# Side-chain fit at the interface of a minibinder and a Bacteroidota ATPase

The site on this ATPase from Bacteroidota posed a problem of mixed chemistry. Aromatic and aliphatic side chains lay among backbone groups and charged residues, so a binder had to cover nonpolar surface while leaving polar groups with partners or access to water. Swaps in a 90-residue minibinder were tried in steps, each against the best design so far, here called the reference. All structures and effects on binding were computed, and none was measured.

Target sequence: MNEALTILDAVPACTVINTRIMHAPKDQVFSAWAEPDLLKKWWGPNGFSNSFHLFDFSEGGRWSFIMHGPDGRNYPNESQFVKINPPELIVLNHLSNPKFQVQASFEELPDDRTRLGFTMIFPTEEECNALRAFVHEKNEENFNRLEAVLSGM

Starting binder sequence: MSRRERVVRFARELLKRKDSSFGYIVDDQPVKLLEFIERSTNTLEDDANQVDTGTYADPEESLAFAALKVILGKDALKELVEFIFEELRR

The two are predicted to dock like this:
């Protein structure tokens, strides 16, 4: 049980990592996470849309939303922000099932590029192994959608 | 309605017992599980035991069982396996 909002260690057995070089400045990439009107456009796999009920972008703040699937079904989501260090780091706990922590890192690269790191930490190795291939693939779709949002800015 | 569609529909009914942000996985993984069971020589008891133990012989089999277990829970996954065996007897 984590009653304190704690940044978890990324133990490899419990961790799925995606990275991508985004062709946008660090502040711009970060703003795509920080601005709900931008975030809702790209969050989730291909074909999903979002309706945000609550988006309190602050440490301890809650993020409550519904993902609308291409299948016509709704998937409720609950998260809580753990740490926000603009424009370097966002850490959030995914509180709905399955539970995990996300650590998003934004590293400045030459020529107005950003190395985006997206680290998912699961409570157990069993859960991580069960979902690893699926979430890694869906996170790549999510990155493609983020790139599209950034290119239209 | 095809066997694939009936299996997916049943998995969706099971999903209603448990809220999950990743519930959309049931549109794909139950079909993979159906295909695995169709081509295996496993009995219902063998596959039910694999759900309990989490021990699977095939990486694709392991992925489908494990993912559905996390999303639906062990008991609902056993019900899904039972349903698939019933469908294969038709």

At the start, the binder's loop hydrogen-bonded to the backbone of the target's P76 and N97 and set its F22 against the target's P98, F100 and V135. Binder helix 2 met the target's Y75 and F134, helix 3 lay along the target's A130 and L131, and helix 1 reached the target's R73.

## Helix 3 and the loop

It was through S62R/A67S that the binder was first modified, and its predicted affinity rose sharply. In helix 3, A67 had only grazed the target's A130 and L131, whereas S67 rested against the target's F134. Neither serine nor arginine at 62 held a steady target contact. The new packing offered a plausible explanation, but the swaps were never separated, so neither could take the credit. This design became the reference.

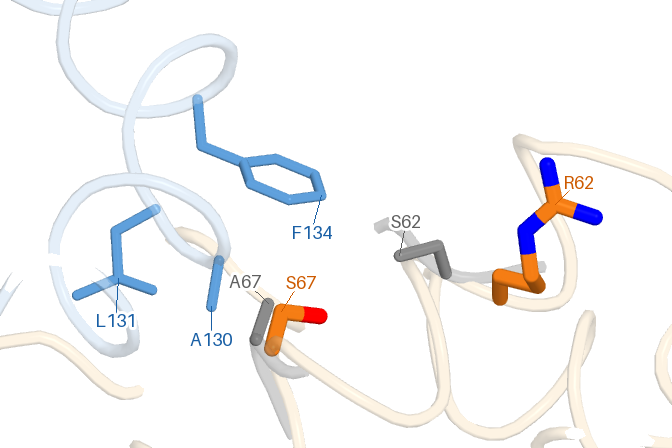
S62R/A67S near the target's A130, L131 and F134, with old side chains gray, new ones orange and target residues blue. The close-ups each come from a single predicted structure, whose polar contacts are dashed; the description keeps to bonds found in a majority of the models.

F22K/I71F, compared with the reference, produced much looser predicted binding. The binder's F22 had nestled among the target's H94, P98, F100, M120 and V135, and its I71 against the target's P98 and L131. The variant could not be placed reliably. Burying a lysine charge may have been costly, as may fitting a ring at 71.

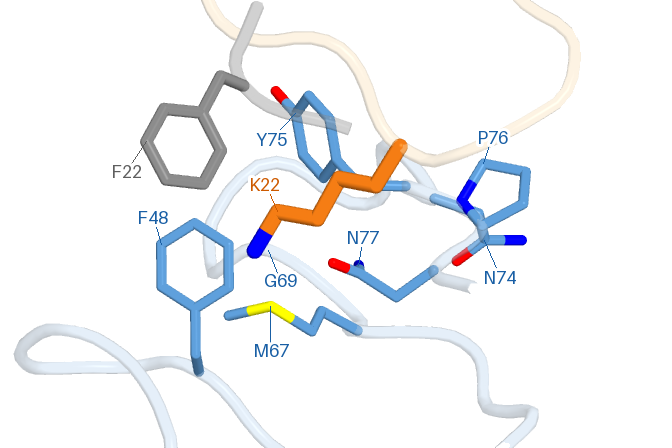
F22K, with the variant laid onto the earlier pose, near the target's F48, M67, Y75, P76 and N77.

D19R was predicted to make the binder a looser one. The arginine leaned on the target's P76, which the aspartate had only brushed, and the binder's S21 gained a hydrogen bond to the target's N77. However, binder S20 lost its bond to the backbone of target N97, and binder F22 and Q29 left target M120 and F134, respectively. The local gain seemed to have unsettled the surrounding contacts.

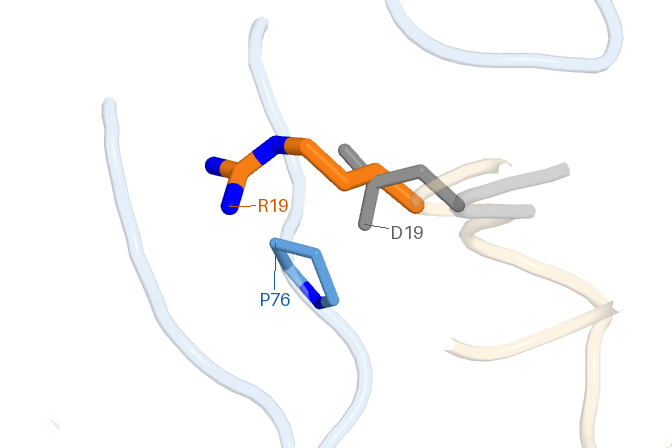
D19R beside the target's P76.

The binder with F22A/S67F was expected to bind far less avidly than the reference. No dependable pose emerged. Alanine would have left much of the hollow by the target's P98 and F100 empty, while phenylalanine added bulk where serine had met the target's F134. This step alone could not distinguish the two effects.

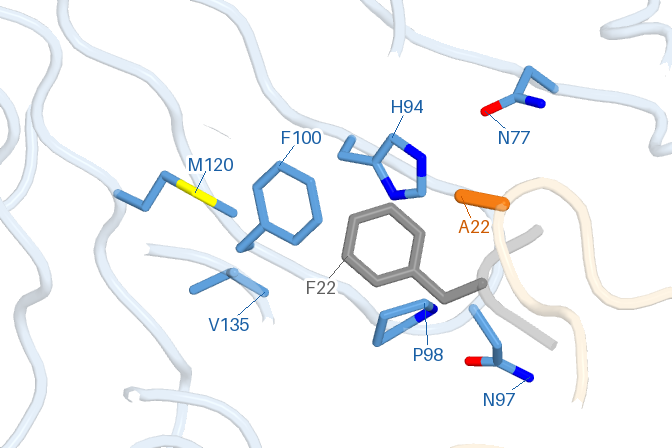
F22A among the target's H94, P98, F100, M120 and V135.

After L63Q, the binder was predicted to bind much more loosely. Leucine in helix 3 had covered the target's A130 and F134. Glutamine kept A130 and hydrogen-bonded to its backbone, but no longer packed against F134, and neither did the binder's S67. The new bond apparently could not repay the lost nonpolar contact.

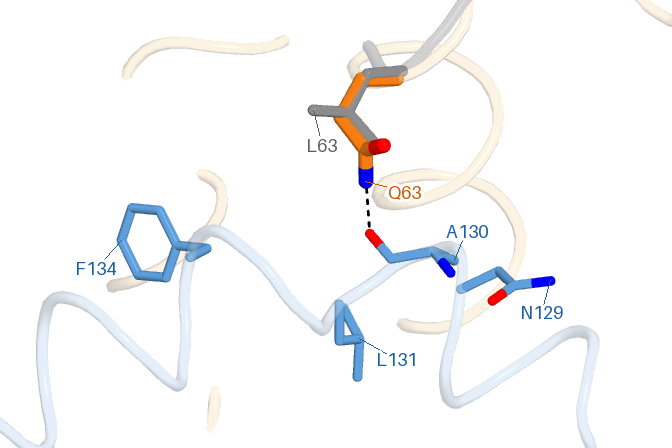
L63Q near the target's N129, A130, L131 and F134.

With D19L/I25T, predicted affinity fell steeply. The binder's D19 had scarcely reached the target's P76, while I25 in helix 2 had lain against the target's F134. The variant had no trustworthy pose. A smaller, more polar threonine may have covered that ring poorly, although the leucine's share remained unknown.

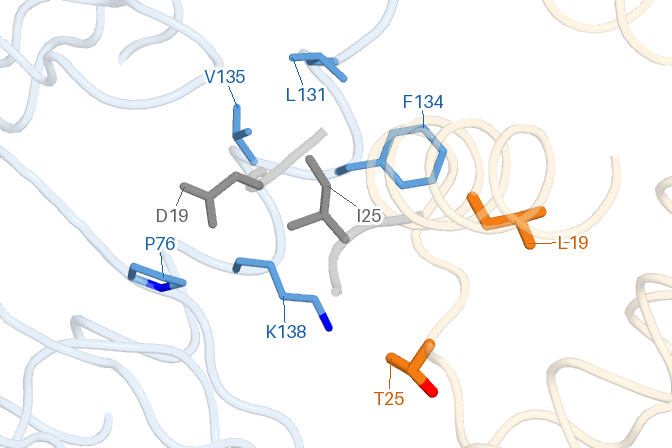
D19L/I25T, with the variant laid onto the earlier pose, near the target's P76, L131, F134, V135 and K138.

## Helices 3 and 1 against the target's helical and charged surfaces

L63T produced far looser predicted binding than the reference. Threonine only skimmed the target's A130 and A133, in place of leucine's packing on A130 and F134. The binder's Y24 picked up the target's F134, but its Q29 and S67 both let go. As with glutamine, the substitute seemed unable to supply leucine's fit against the ring.

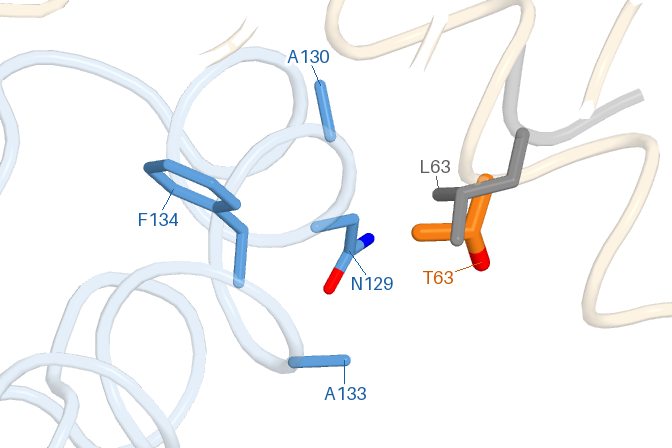
L63T near the target's A130, A133 and F134.

A66L was predicted to make the binder a much looser one. Alanine in helix 3 had sat directly against the target's A130, and with leucine the complex could not be modelled with confidence. Two facing alanines let helices approach closely, so a larger side chain may have held them apart.

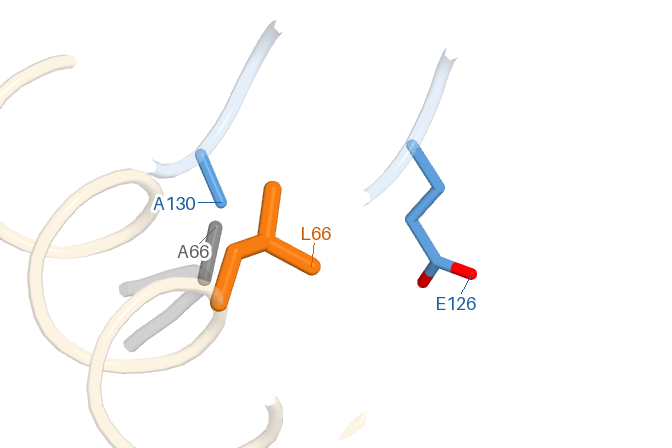
A66L opposite the target's E126 and A130.

The binder with R12I/L15F was expected to bind far less avidly. In the reference, R12 of helix 1 formed a salt bridge with the target's D71 and lay against the target's R73 despite their like charges. Isoleucine kept the packing and removed the repulsion, but gave up the bridge, and the binder's S20 lost its bond to the target's N97. Neither residue at 15 steadily touched the target. The lost polar contacts may have mattered, but an indirect effect of L15F could not be excluded.

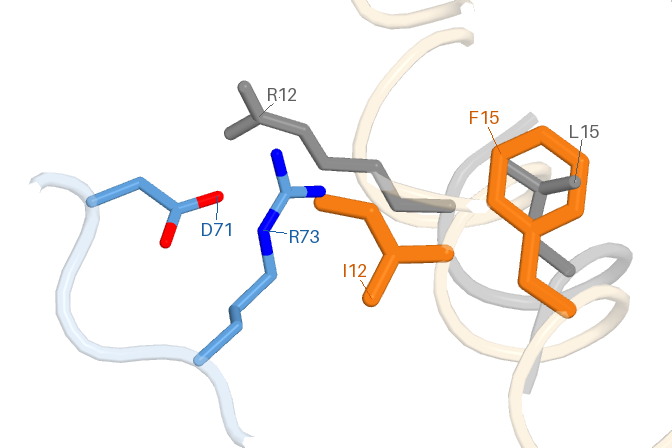
R12I/L15F with the target's D71 and R73.

After L63I, the binder was predicted to bind more loosely. Isoleucine made only glancing contact with the target's A130 and A133, and the binder's S67 again left the target's F134, although binder I71 gained a backbone hydrogen bond to target N97. Since isoleucine matches leucine in size and nonpolar character but branches nearer the backbone, shape appeared to matter as well as chemistry.

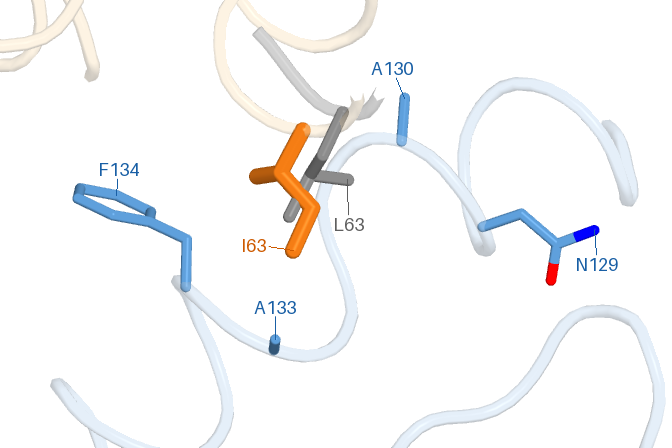
L63I near the target's A130, A133 and F134.

It was through A66I that the binder was next modified, and its predicted affinity dropped sharply. Isoleucine touched the target's E126 as well as A130, but the binder's D27 lost its salt bridge to the target's R73, and binder F22 lost target M120. Together with A66L, this suggested that extra bulk here disturbed the seating of the whole binder.

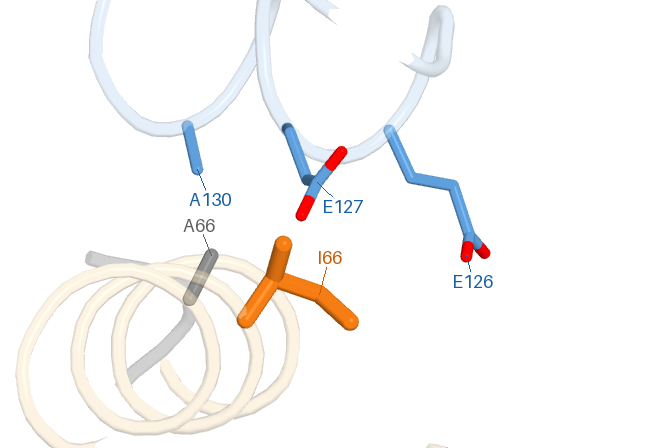
A66I opposite the target's E126, E127 and A130.

## The loop and the surface around the target's F134

S20N produced predicted binding about equal to that of the reference, which was kept. Serine's hydrogen bond to the backbone of the target's N97 disappeared, and asparagine only brushed the target's Y75, P76 and N97. The binder's D19, however, formed a backbone-to-backbone bond with that same N97, so one bond may have stood in for the other.

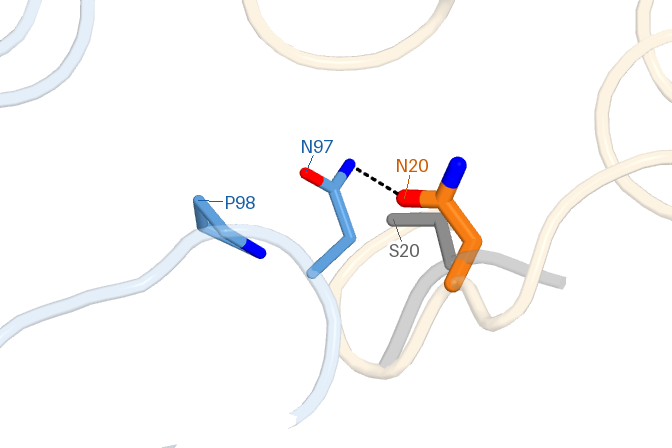
S20N beside the target's N97 and P98.

Q29L was predicted to make the binder a much looser one. Glutamine in helix 2 had lain against the target's F134, whereas leucine found no lasting target contact. The binder's L63 and S67 also came off the ring, with S67 bonding instead to the backbone of the target's A130. The residues around F134 seemed to depend on one another, and greater hydrophobicity did not ensure packing.

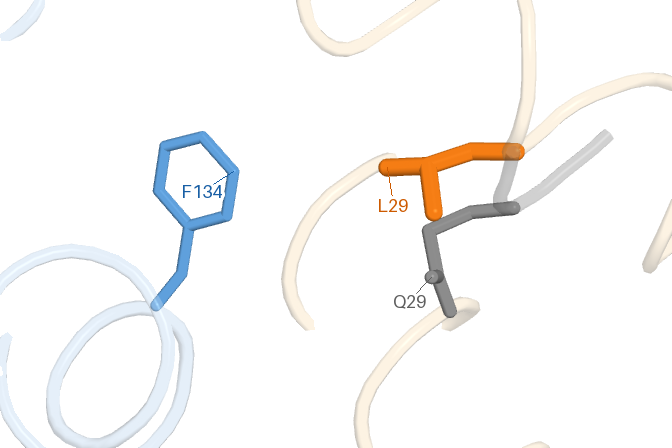
Q29L near the target's F134.

The binder with F22T/L63Y was expected to bind far less avidly than the reference. No credible pose was obtained. Threonine put a small polar group in the hollow by the target's P98 and F100, and tyrosine replaced the leucine on the target's A130 and F134. Either could have been responsible.

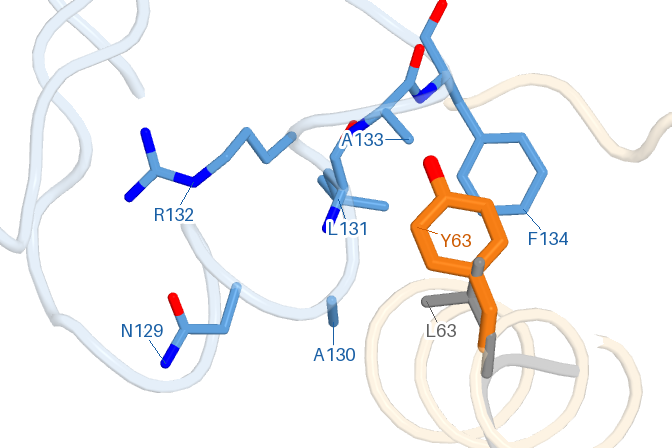
L63Y, with the variant laid onto the earlier pose, near the target's A130, A133 and F134.

After S67F alone, the binder was predicted to bind much more loosely. Serine had fitted against the target's F134, but phenylalanine left the binder without a reliable placement, presumably for lack of room. This swap was therefore enough to account for the earlier F22A/S67F result, leaving the effect of F22A unresolved.

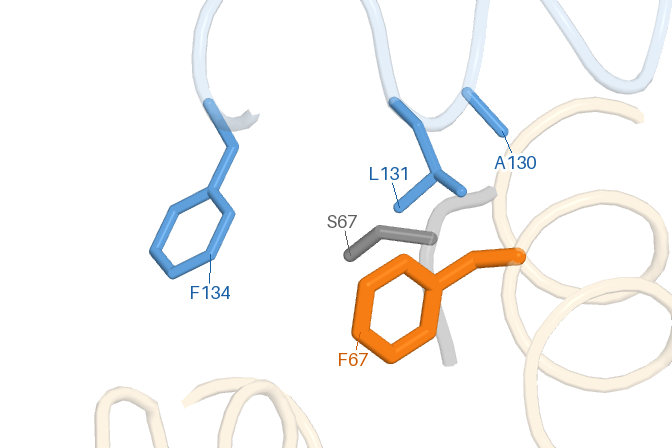
S67F near the target's A130, L131 and F134.

With L63H, predicted affinity fell steeply. Histidine made only faint contact with the target's A130, A133 and F134, and the binder's Q29 and S67 both lost F134. New hydrogen bonds from the binder's S21 to the target's N77 and H94 did not compensate. A flat, polar ring appeared to be another poor match for the space that leucine filled.

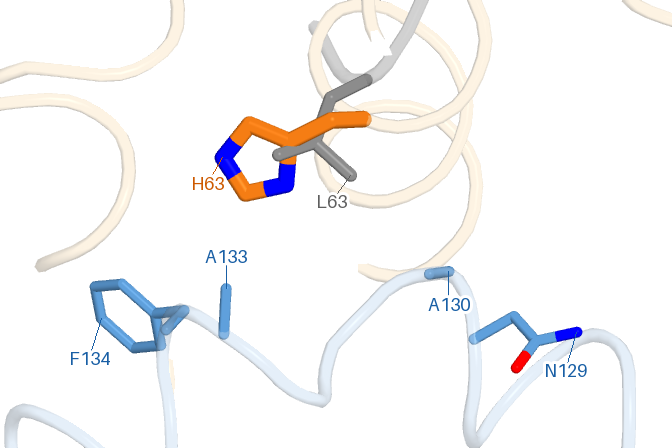
L63H near the target's A130, A133 and F134.

F22L, compared with the reference, produced tighter predicted binding. Leucine retained the target's P98 and F100 while giving up H94, M120 and V135, and the binder's D19 settled against the target's P76. A smaller nonpolar residue may have let the loop sit more comfortably, though the contacts alone did not explain the gain. It also showed that losing the target's M120, common among the variants predicted to be weaker, was not necessarily harmful. The swap was carried forward.

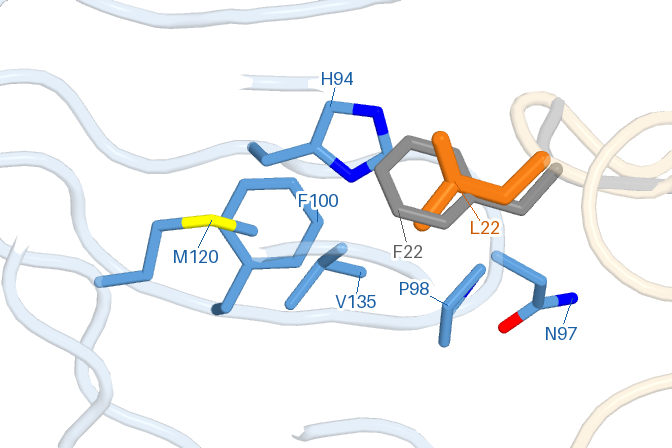
F22L among the target's H94, P98, F100, M120 and V135.

## The assembled interface

The best design combined F22L/S62R/A67S. It had a confidently modelled interface and was predicted to bind far more tightly than the starting binder.

Final binder sequence: MSRRERVVRFARELLKRKDSSLGYIVDDQPVKLLEFIERSTNTLEDDANQVDTGTYADPEERLAFASLKVILGKDALKELVEFIFEELRR

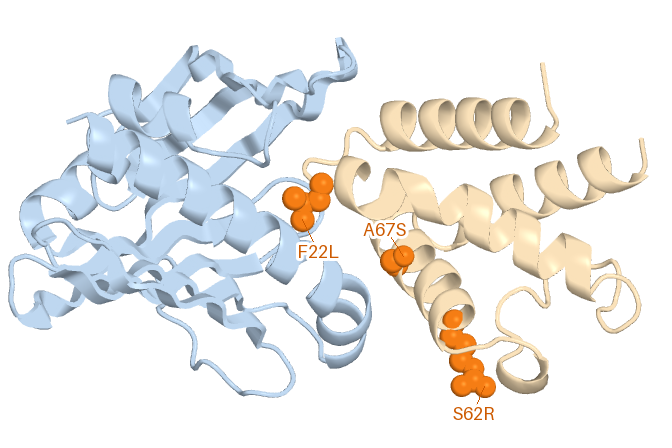
The final complex, with the target pale blue, the binder pale orange and side chains that differ from the start as orange spheres.

The predictions favored a binder that enclosed the target's F134 with I25, Q29, L63 and S67. Position 63 called for leucine, which outperformed polar substitutes and even its own isomer. Small residues suited helix 3 where it approached the target's A130 and F134: alanine at 66 and serine at 67, the latter introduced together with R62. In the loop, a medium-sized nonpolar residue at 22 best suited the target's P98 and F100, while serine and asparagine served about equally at 20.

The favored design also kept supporting contacts that were not tested singly. Binder S21 hydrogen-bonded to target P76, S96 and N97; binder Y24 packed against target P45, F48, M67 and Y75; and binder V70 and I71 covered target L131. Salt bridges joined binder D27 to target R73 and binder K69 to target E126. The predictions argued against bulk at binder positions 66 and 67, arginine at 19, leucine at 29, and any local contact gained at the expense of the packing around the target's F134.